The target is a DUF2158 domain-containing protein from Pseudomonadaceae, possibly just one domain of it.

Target sequence: MHRFVEEKMAKVAPVPCDFILGDTVTVTNGYAVEIQGKKILGFVREIDPEFRPEAFIYLDWDCYWFPVSADKLKLEGRDLTI

Starting nanobody, numbered sequentially rather than by an antibody scheme: QVQLAESGGGLVQPGGSLRLSCSASGGIDDDYGAGWYRQAPGKQRELVASIMNLPGIRTNYADSVKGRFTISRDNVEKRVYLEMNNLKPEDTAVYYCNAAVDFFPYWGQGTQVTVSS

The two are predicted to dock like this:
């Protein structure tokens, strides 16, 4: 995970986005289950307009290498001291 | 529901090759991510390779396998492969297929790969 973050993730979203690096979010999956306490690890470096252009946010989950869409997220908390 | 099944594991001599296959069943389309993880005895499970399901597909490899392993997929057959060449004793592990669909991780049961003289 740590090397993937350093090599593959951007610190700033490639499009306008309500979320920032280090935000804690709740994810709603396709079964309407809410999964709390997920941190934003980073963003994709570039949007592919032909494939999943809405899915540009990396989270701290088992498949951390697979980005998710902002519309599945709700902000839980933000650390303003950074 | 997505179900994953691995095949292609076995015993092989150092320097040998194996091809692992992961088949997906259920309502999976082309919009998914897939990965291969491995776990050796006494070690943590580690990501070996991943593939994003996009035209112009992005792949990632662990440094220990770069140049020796290749992840690929067949969209017609809904399969993901791991071609493993120049195998070494340290590649001995249980290999797990993994898929990311709608923020839900799916796992196969694992297939044993043993590299030994």
């Amino acid at each position: 995970m740590h090397r993937f973050v350093e090599e593959k993730m951007a610190k700033v979203a490639p499009v306008p986005c309500d979320f920032i690096l280090g935000d804690t979010v709740t994810v709603t999956n396709g079964y309407a289950v809410e999964i709390q306490g997920k941190k934003i690890l980073g963003f994709v470096r570039e949007i592919d307009p032909e494939f999943r252009p809405e899915a540009f946010i990396y989270l701290d989950w088992d498949c951390y290498w697979f980005p998710v869409s902002a519309d599945k997220l709700k902000l839980e908390g933000r650390d303003l001291t950074i | 529901q997505v179900q994953l099944a691995e095949s292609g594991g076995g015993l092989v001599q150092p320097g040998g090759s194996l091809r692992l296959s992961c088949s997906a069943s259920g309502g999976i389309d082309d919009d998914y991510g897939a990965g291969w993880y491995r776990q050796a005895p006494g070690k943590q499970r580690e990501l070996v390779a991943s593939i994003m399901n996009l035209p112009g597909i992005r792949t990632n490899y662990a440094d220990s396998v770069k140049g020796r392993f290749t992840i690929s997929r067949d969209n017609v057959e809904k399969r993901v492969y791991l071609e493993m060449n120049n195998l070494k004793p340290e590649d001995t592990a249980v290999y797990y297929c993994n898929a990311a669909v709608d923020f839900f991780p799916y796992w196969g049961q694992g297939t044993q790969v043993t590299v030994s003289s």

All structures and binding effects here come from computation, not measurement.

## Mutant 1

G33→F + M52→I. Binder G33, in CDR1, grazes target W65 and F66, while M52, in CDR2, rests against target F66 and P67. The double substitution sharply reduces predicted affinity. No reliable pose emerges. A ring may not fit where glycine sat, or branched isoleucine may be a poor substitute for flexible methionine.

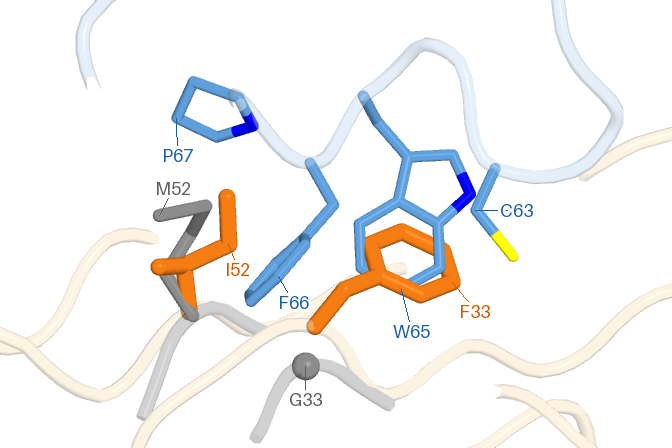
G33→F + M52→I on the earlier pose, with old side chains gray, new ones orange, and target C63, W65, F66 and P67 blue. Each close-up shows one of several predicted models, with close polar atoms joined by dashes; the description keeps to bonds found in a majority of the models.

## Mutant 2

Y32→L + F103→L. Binder Y32 (CDR1) only brushes target F66, whereas F103 (CDR3) nestles among target V27, I35, K38, L59, W61 and V68. Relative to the incumbent, still the starting design, predicted binding deteriorates. The placement becomes uncertain. Both mutations remove a ring, and F103 has more contacts to lose.

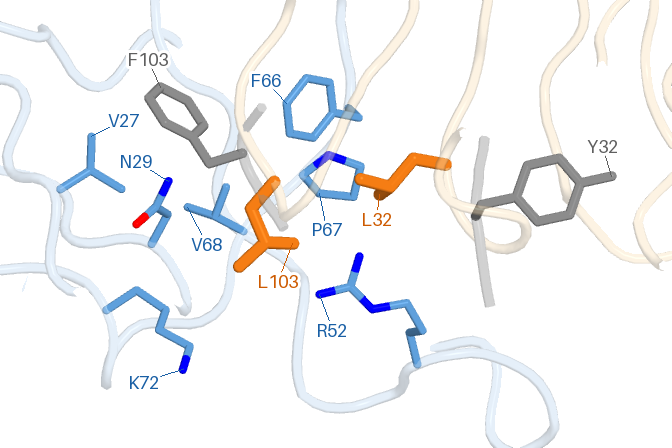
Y32→L + F103→L, with target V27, N29, F66 and V68.

## Mutant 3

L54→Q + A100→Y + F104→R. Binder L54 (CDR2) skims target F51. In CDR3, A100 sits against target W61, C63, W65 and F66, and F104 grazes target N29 and W61. For this trio, the model expects binding to fall steeply. It finds no convincing pose. Tyrosine may overfill alanine's niche, though two hydrophobic residues also turn polar.

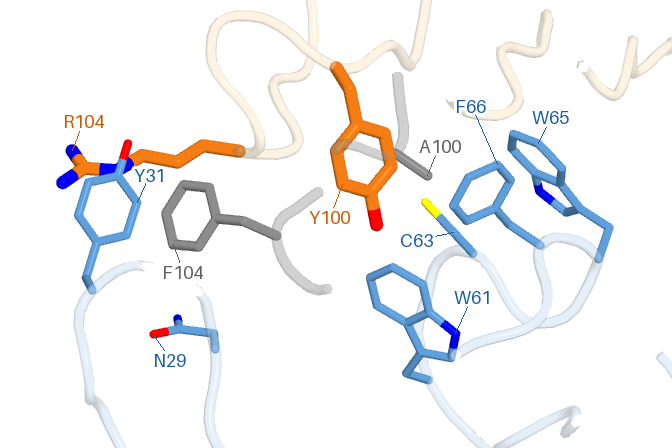
A100→Y and F104→R on the earlier pose, with target N29, W61, C63, W65 and F66.

## Mutant 4

S50→K + P55→I. In the binder's CDR2, S50 lies against target W65 and P55 against target F51. Note on this pair: it greatly weakens predicted affinity. The complex has no dependable geometry. Burying a charge beside the tryptophan could be costly, as could losing proline's restraint on the loop.

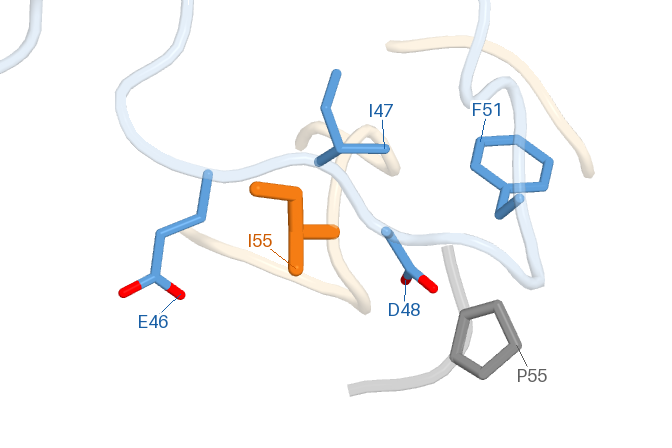
P55→I on the earlier pose, with target E46, I47, D48 and F51.

## Mutant 5

V101→M + F103→V. Binder V101 (CDR3) has no lasting target contact, and F103 occupies the largely hydrophobic patch around target V27 and W61. Once both mutations are introduced, the nanobody becomes a tighter predicted binder, and this mutant is the new incumbent.

M101 makes no lasting contact either. V103 keeps target V27, W61 and V68, adds N29 and K72, and gives up I35, K38 and L59. Binder D102 now hydrogen-bonds to target G30 through its backbone instead of its side chain, while binder D31 loses its salt bridge to target R52. A better-seated CDR3 might explain the gain, but neither mutation can be credited alone.

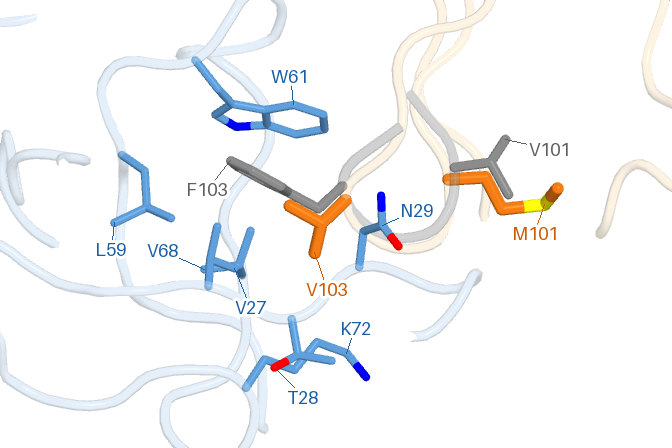
V101→M + F103→V, with target V27, N29, W61, V68 and K72.

## Mutant 6

D31→N + A34→Y. In CDR1, binder D31 leans on target F51 and R52, and A34 just reaches target W65. The double substitution enhances predicted affinity, and both mutations are carried forward. N31 only skims target F51, R52 and F66, and Y34 still merely brushes W65. These contacts do not explain the improvement.

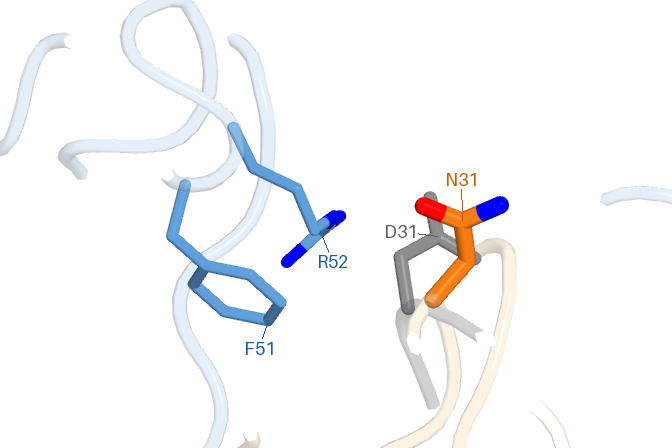
D31→N, with target F51 and R52.

## Mutant 7

G33→Y + A100→F. Binder G33 lightly touches target W65 and F66, and A100 fits against both, as well as target C63. Relative to the incumbent, predicted binding deteriorates badly. No pose is trustworthy. As in mutants 1 and 3, rings replace tiny residues facing the target's aromatics, which suggests crowding.

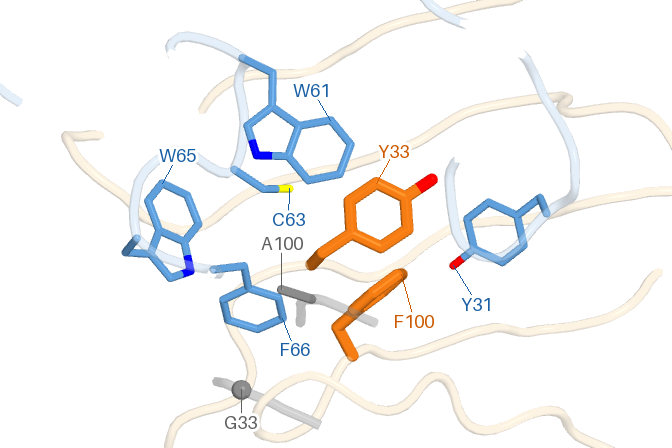
G33→Y + A100→F, with target W61, C63, W65 and F66.

## Mutant 8

G35→L + L54→I. Binder G35 (CDR1) grazes target W65, and L54 now contacts target D48 and F51. For this pair, the model expects binding to fall a long way.

L35 meets target F66, I54 keeps only F51, and the pose shifts. Binder D29 and Y32 find new contacts, but framework Y37 loses its hydrogen bond to target W65, and binder M52 leaves that ring too. Leucine's bulk may push the nanobody off the tryptophan.

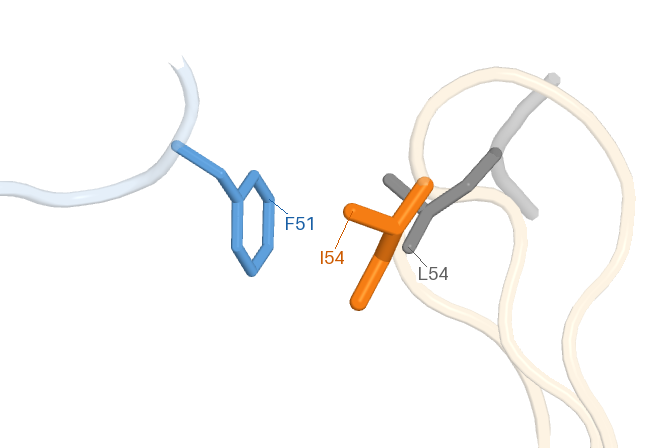
L54→I beside target F51, with the old binder overlaid.

## Mutant 9

A99→G + D102→Q. In CDR3, binder A99 brushes target C63, and D102 lies against target G30, joined backbone to backbone. Note on these mutations: they severely weaken predicted affinity.

G99 has no persistent contact. Q102 spreads over target N29, G30 and Y31, hydrogen-bonding to the G30 backbone, and the nanobody slides. Binder Y32 gains contacts nearby, but binder Y37 loses its hydrogen bonds to target W65 and the D62 backbone. The new contacts apparently cannot make up for that anchor.

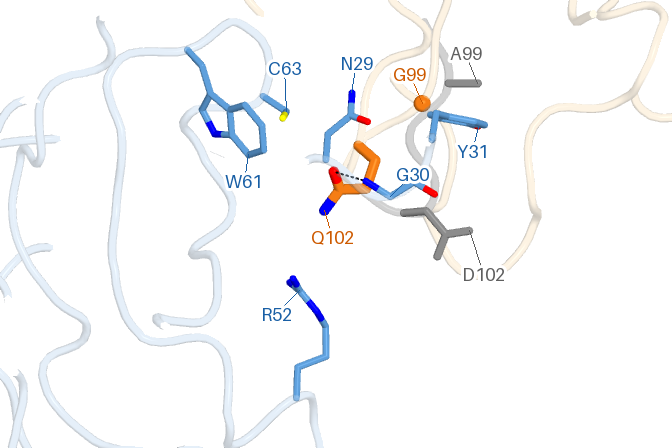
A99→G + D102→Q with the old binder overlaid, near target N29, G30, Y31 and C63.

## Mutant 10

P55→G + N98→Y. Binder P55 now rests on target D48, and N98 (CDR3) lightly touches target C63 and W65. With both introduced, the nanobody becomes a far weaker predicted binder. Its position is unresolved. Glycine may loosen CDR2, or tyrosine may crowd the approach to W65.

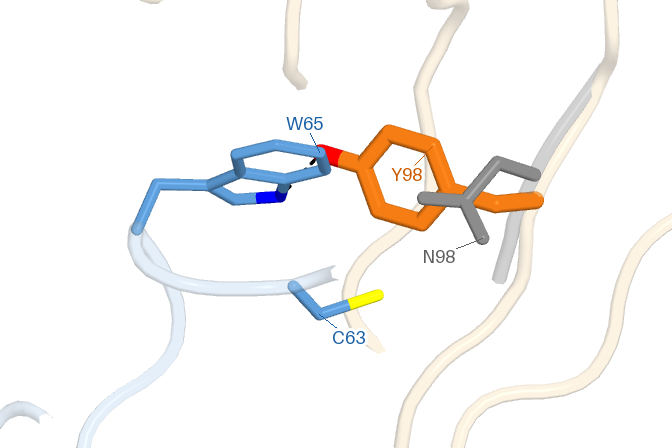
N98→Y, with target C63 and W65.

## Mutant 11

A100→G + V103→H. Binder A100 contacts target C63, W65 and F66, while V103 contacts target V27, N29, W61 and V68. The double substitution strongly reduces predicted affinity.

G100 barely reaches alanine's partners. H103 leaves the hydrophobic patch for target C63, with a backbone hydrogen bond to target N29. The pose moves, and binder D102 loses target G30. Alanine's methyl probably provides useful packing, and polar histidine may suit the patch poorly.

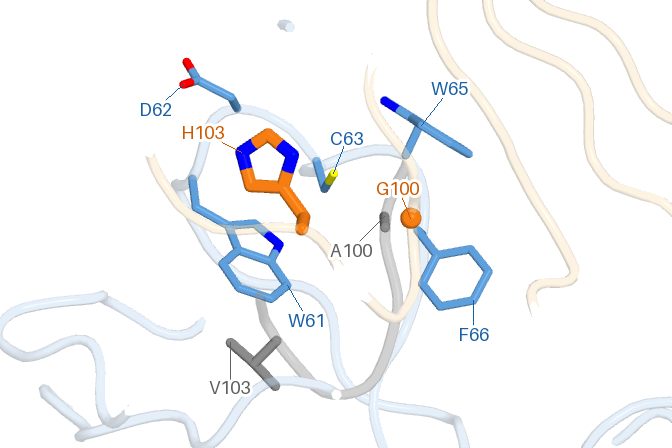
A100→G + V103→H with the old binder overlaid, near target W61, C63, W65 and F66.

## Mutant 12

D30→N + P105→L. Binder D30 (CDR1) skims target F51, and P105 (CDR3) sits against target W61 and D62. Against the incumbent, predicted binding deteriorates markedly.

N30 still skims F51, but L105 moves to target C63, and binder A100 loses its packing on target C63 and W65. The loss comes despite a new salt bridge from binder D102 to target R52. Proline plausibly holds CDR3 in the shape that seats A100.

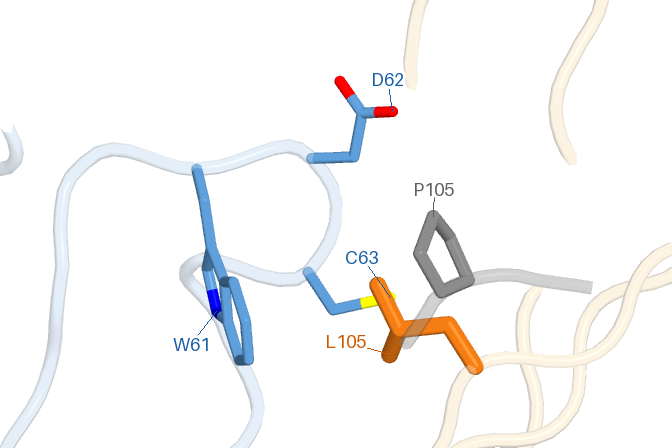
P105→L, with target W61, D62 and C63.

## Mutant 13

G33→P + Y34→R + N53→S. Binder G33 grazes target W65 and F66, Y34 grazes W65, and N53 (CDR2) grazes target F51. For this combination, the model expects binding to plunge. No credible pose results. Proline could distort CDR1 where glycine allowed flexibility, though the added arginine is also a suspect.

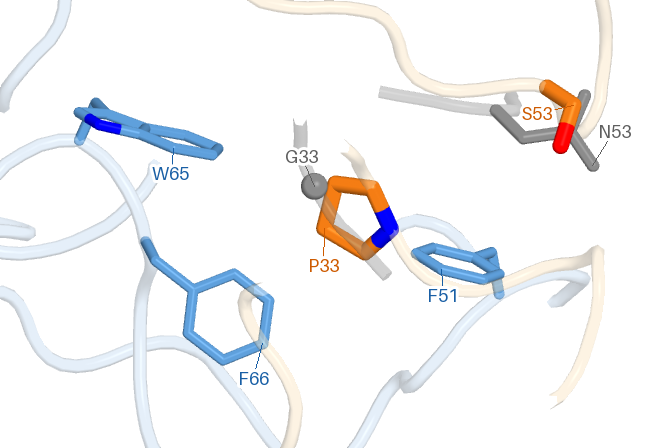
G33→P and N53→S, with target F51, W65 and F66.

## Mutant 14

S50→I + I51→T + V103→F. Binder S50 contacts target W65, I51 (CDR2) just brushes it, and V103 covers target V27, N29, W61 and V68. Note on this trio: it improves predicted affinity, and all three mutations pass into the incumbent.

I50 bridges target F4 and W65, while T51 makes no regular contact. The restored F103 keeps valine's partners and regains target I35, K38 and L59. Binder M101 gains target F66, though binder D63 loses contact with target R3. Fuller hydrophobic packing is the likely reason, but the mutations cannot be separated.

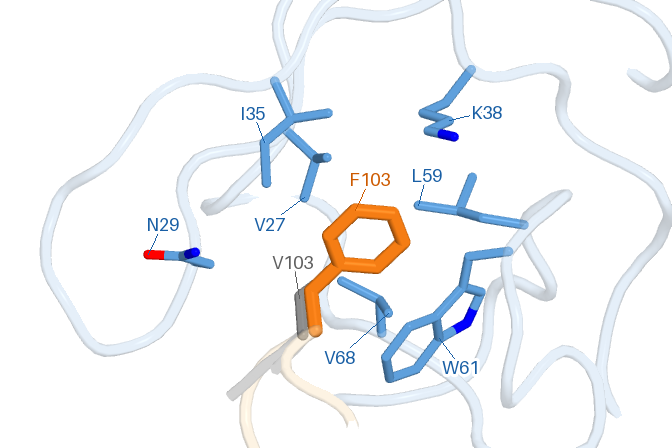
V103→F, with target V27, N29, I35, K38, L59, W61 and V68.

## Mutant 15

N53→S + L54→A + N98→T. Binder N53 now rests on target F51, L54 only skims it, and N98 brushes target C63 and W65. Once these are introduced, the nanobody is predicted to bind about as tightly as before, and the incumbent stays.

S53 keeps F51, A54 loses touch, T98 grazes only C63, and binder R58 picks up target D48. These positions seem to tolerate smaller or similarly sized residues, making N53→S an unlikely culprit in mutant 13.

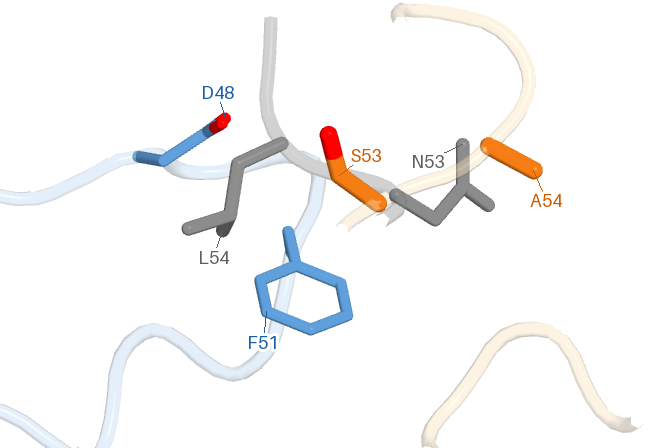
N53→S and L54→A, with target D48 and F51.

## Mutant 16

F103→W + Y106→G. Binder F103 fills the hydrophobic patch, and Y106 (CDR3) packs against and hydrogen-bonds to target Y31. The double substitution greatly reduces predicted affinity. The nanobody adopts a different pose, with W103 on target Y31 and V33, and G106 out of contact. Tryptophan may be too large for the patch, while glycine removes a supporting ring.

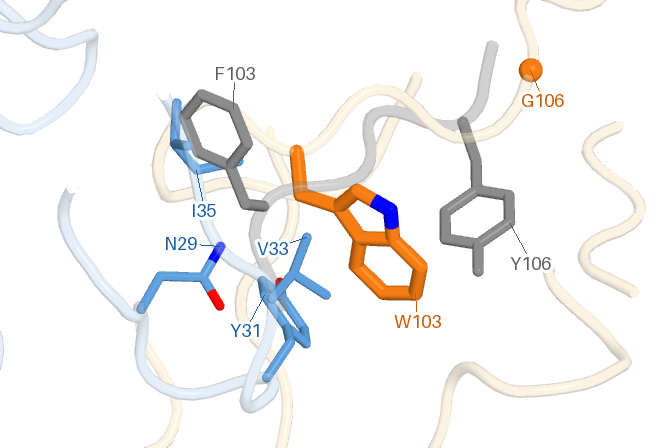
F103→W + Y106→G with the old binder overlaid, near target N29, Y31, V33 and I35.

## Mutant 17

M101→L + P105→H. Binder M101 lies against target R52 and F66, and P105 against target W61 and D62. Compared with the incumbent, predicted binding deteriorates steeply. The model settles on no clear pose. Together with mutant 12, this points toward a structural role for proline, although leucine may also lack methionine's reach.

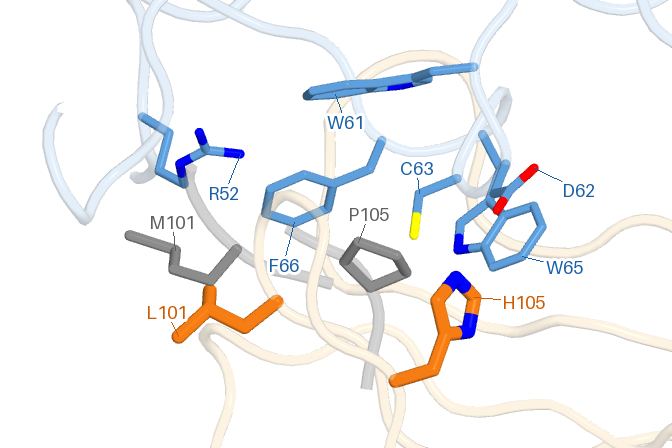
M101→L + P105→H, with target R52, W61, D62 and F66.

## Mutant 18

G33→F + F103→K. Binder G33 lightly touches target W65 and F66, and F103 spans the patch from target V27 to V68. For this pair, the model expects binding to fall sharply. No pose can be relied on. Crowding at position 33 may recur, and lysine would bring a positive charge into hydrophobic surroundings beside target K38.

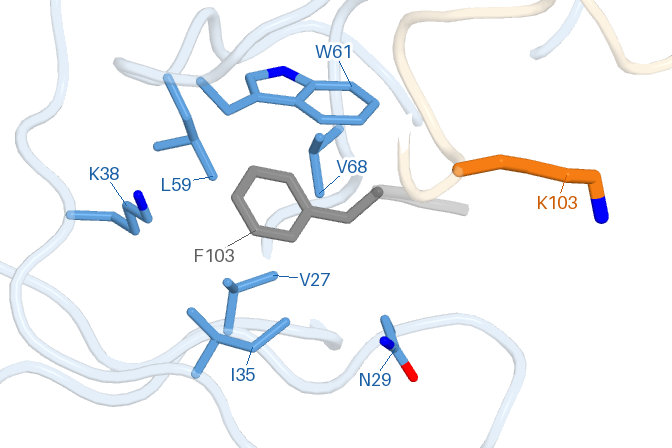
F103→K on the earlier pose, with target V27, I35, K38, L59, W61 and V68.

## Mutant 19

G35→N + N53→D + F103→L. Binder G35 grazes target W65, N53 contacts target F51, and F103 sits in the patch beside target W61. Note on this set: it drastically weakens predicted affinity. The docking is uncertain. Any side chain at 35 may obstruct W65, and D53 adds charge beside an aromatic ring. L103 has twice accompanied a loss, but size alone is a poor explanation, since smaller valine was accommodated.

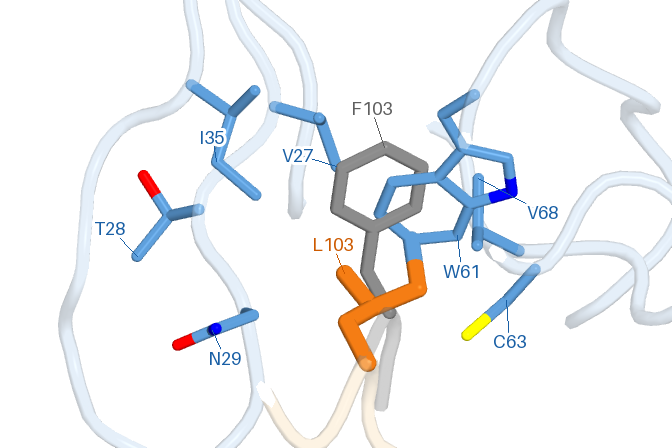
F103→L, with target V27, N29, I35, W61 and V68.

## What the predictions favor

The best design is mutant 14, which carries D31→N + A34→Y + S50→I + I51→T + V101→M relative to the start. It is predicted to bind far better than the starting nanobody, with a confidently modelled interface.

Final sequence: QVQLAESGGGLVQPGGSLRLSCSASGGIDDNYGYGWYRQAPGKQRELVAITMNLPGIRTNYADSVKGRFTISRDNVEKRVYLEMNNLKPEDTAVYYCNAAMDFFPYWGQGTQVTVSS

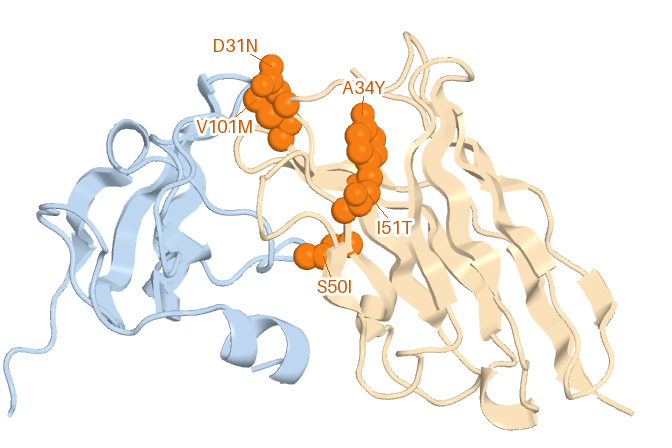
The final complex, with the target pale blue, the binder pale orange, and side chains that differ from the start as orange spheres.

Because mutations always came in groups, each positional preference is an inference. The predictions favor a hydrophobic surface around target W65, formed by binder L47, I50, M52 and a small A100, with L47 and I50 also reaching target F4. Binder Y37 anchors this surface through hydrogen bonds to target W65 and the D62 backbone. Binder M52, A100 and M101 share target F66.

The target patch of V27, I35, L59, W61 and V68 is covered most fully by phenylalanine at binder 103, with valine also accommodated. Around it, the predictions favor keeping binder D102 paired with the backbone of target G30, P105 against target W61 and D62, and Y106 against target Y31. Binder positions 53, 54 and 98 appear more forgiving of modest changes.

The predictions argue against replacing binder G33, G35, P55 or P105, putting a ring or glycine at 100, or using lysine at 50. Leucine, histidine, tryptophan and lysine at 103 likewise appear only in mutants with weaker predicted binding, as do new contacts gained at the cost of the Y37 anchor.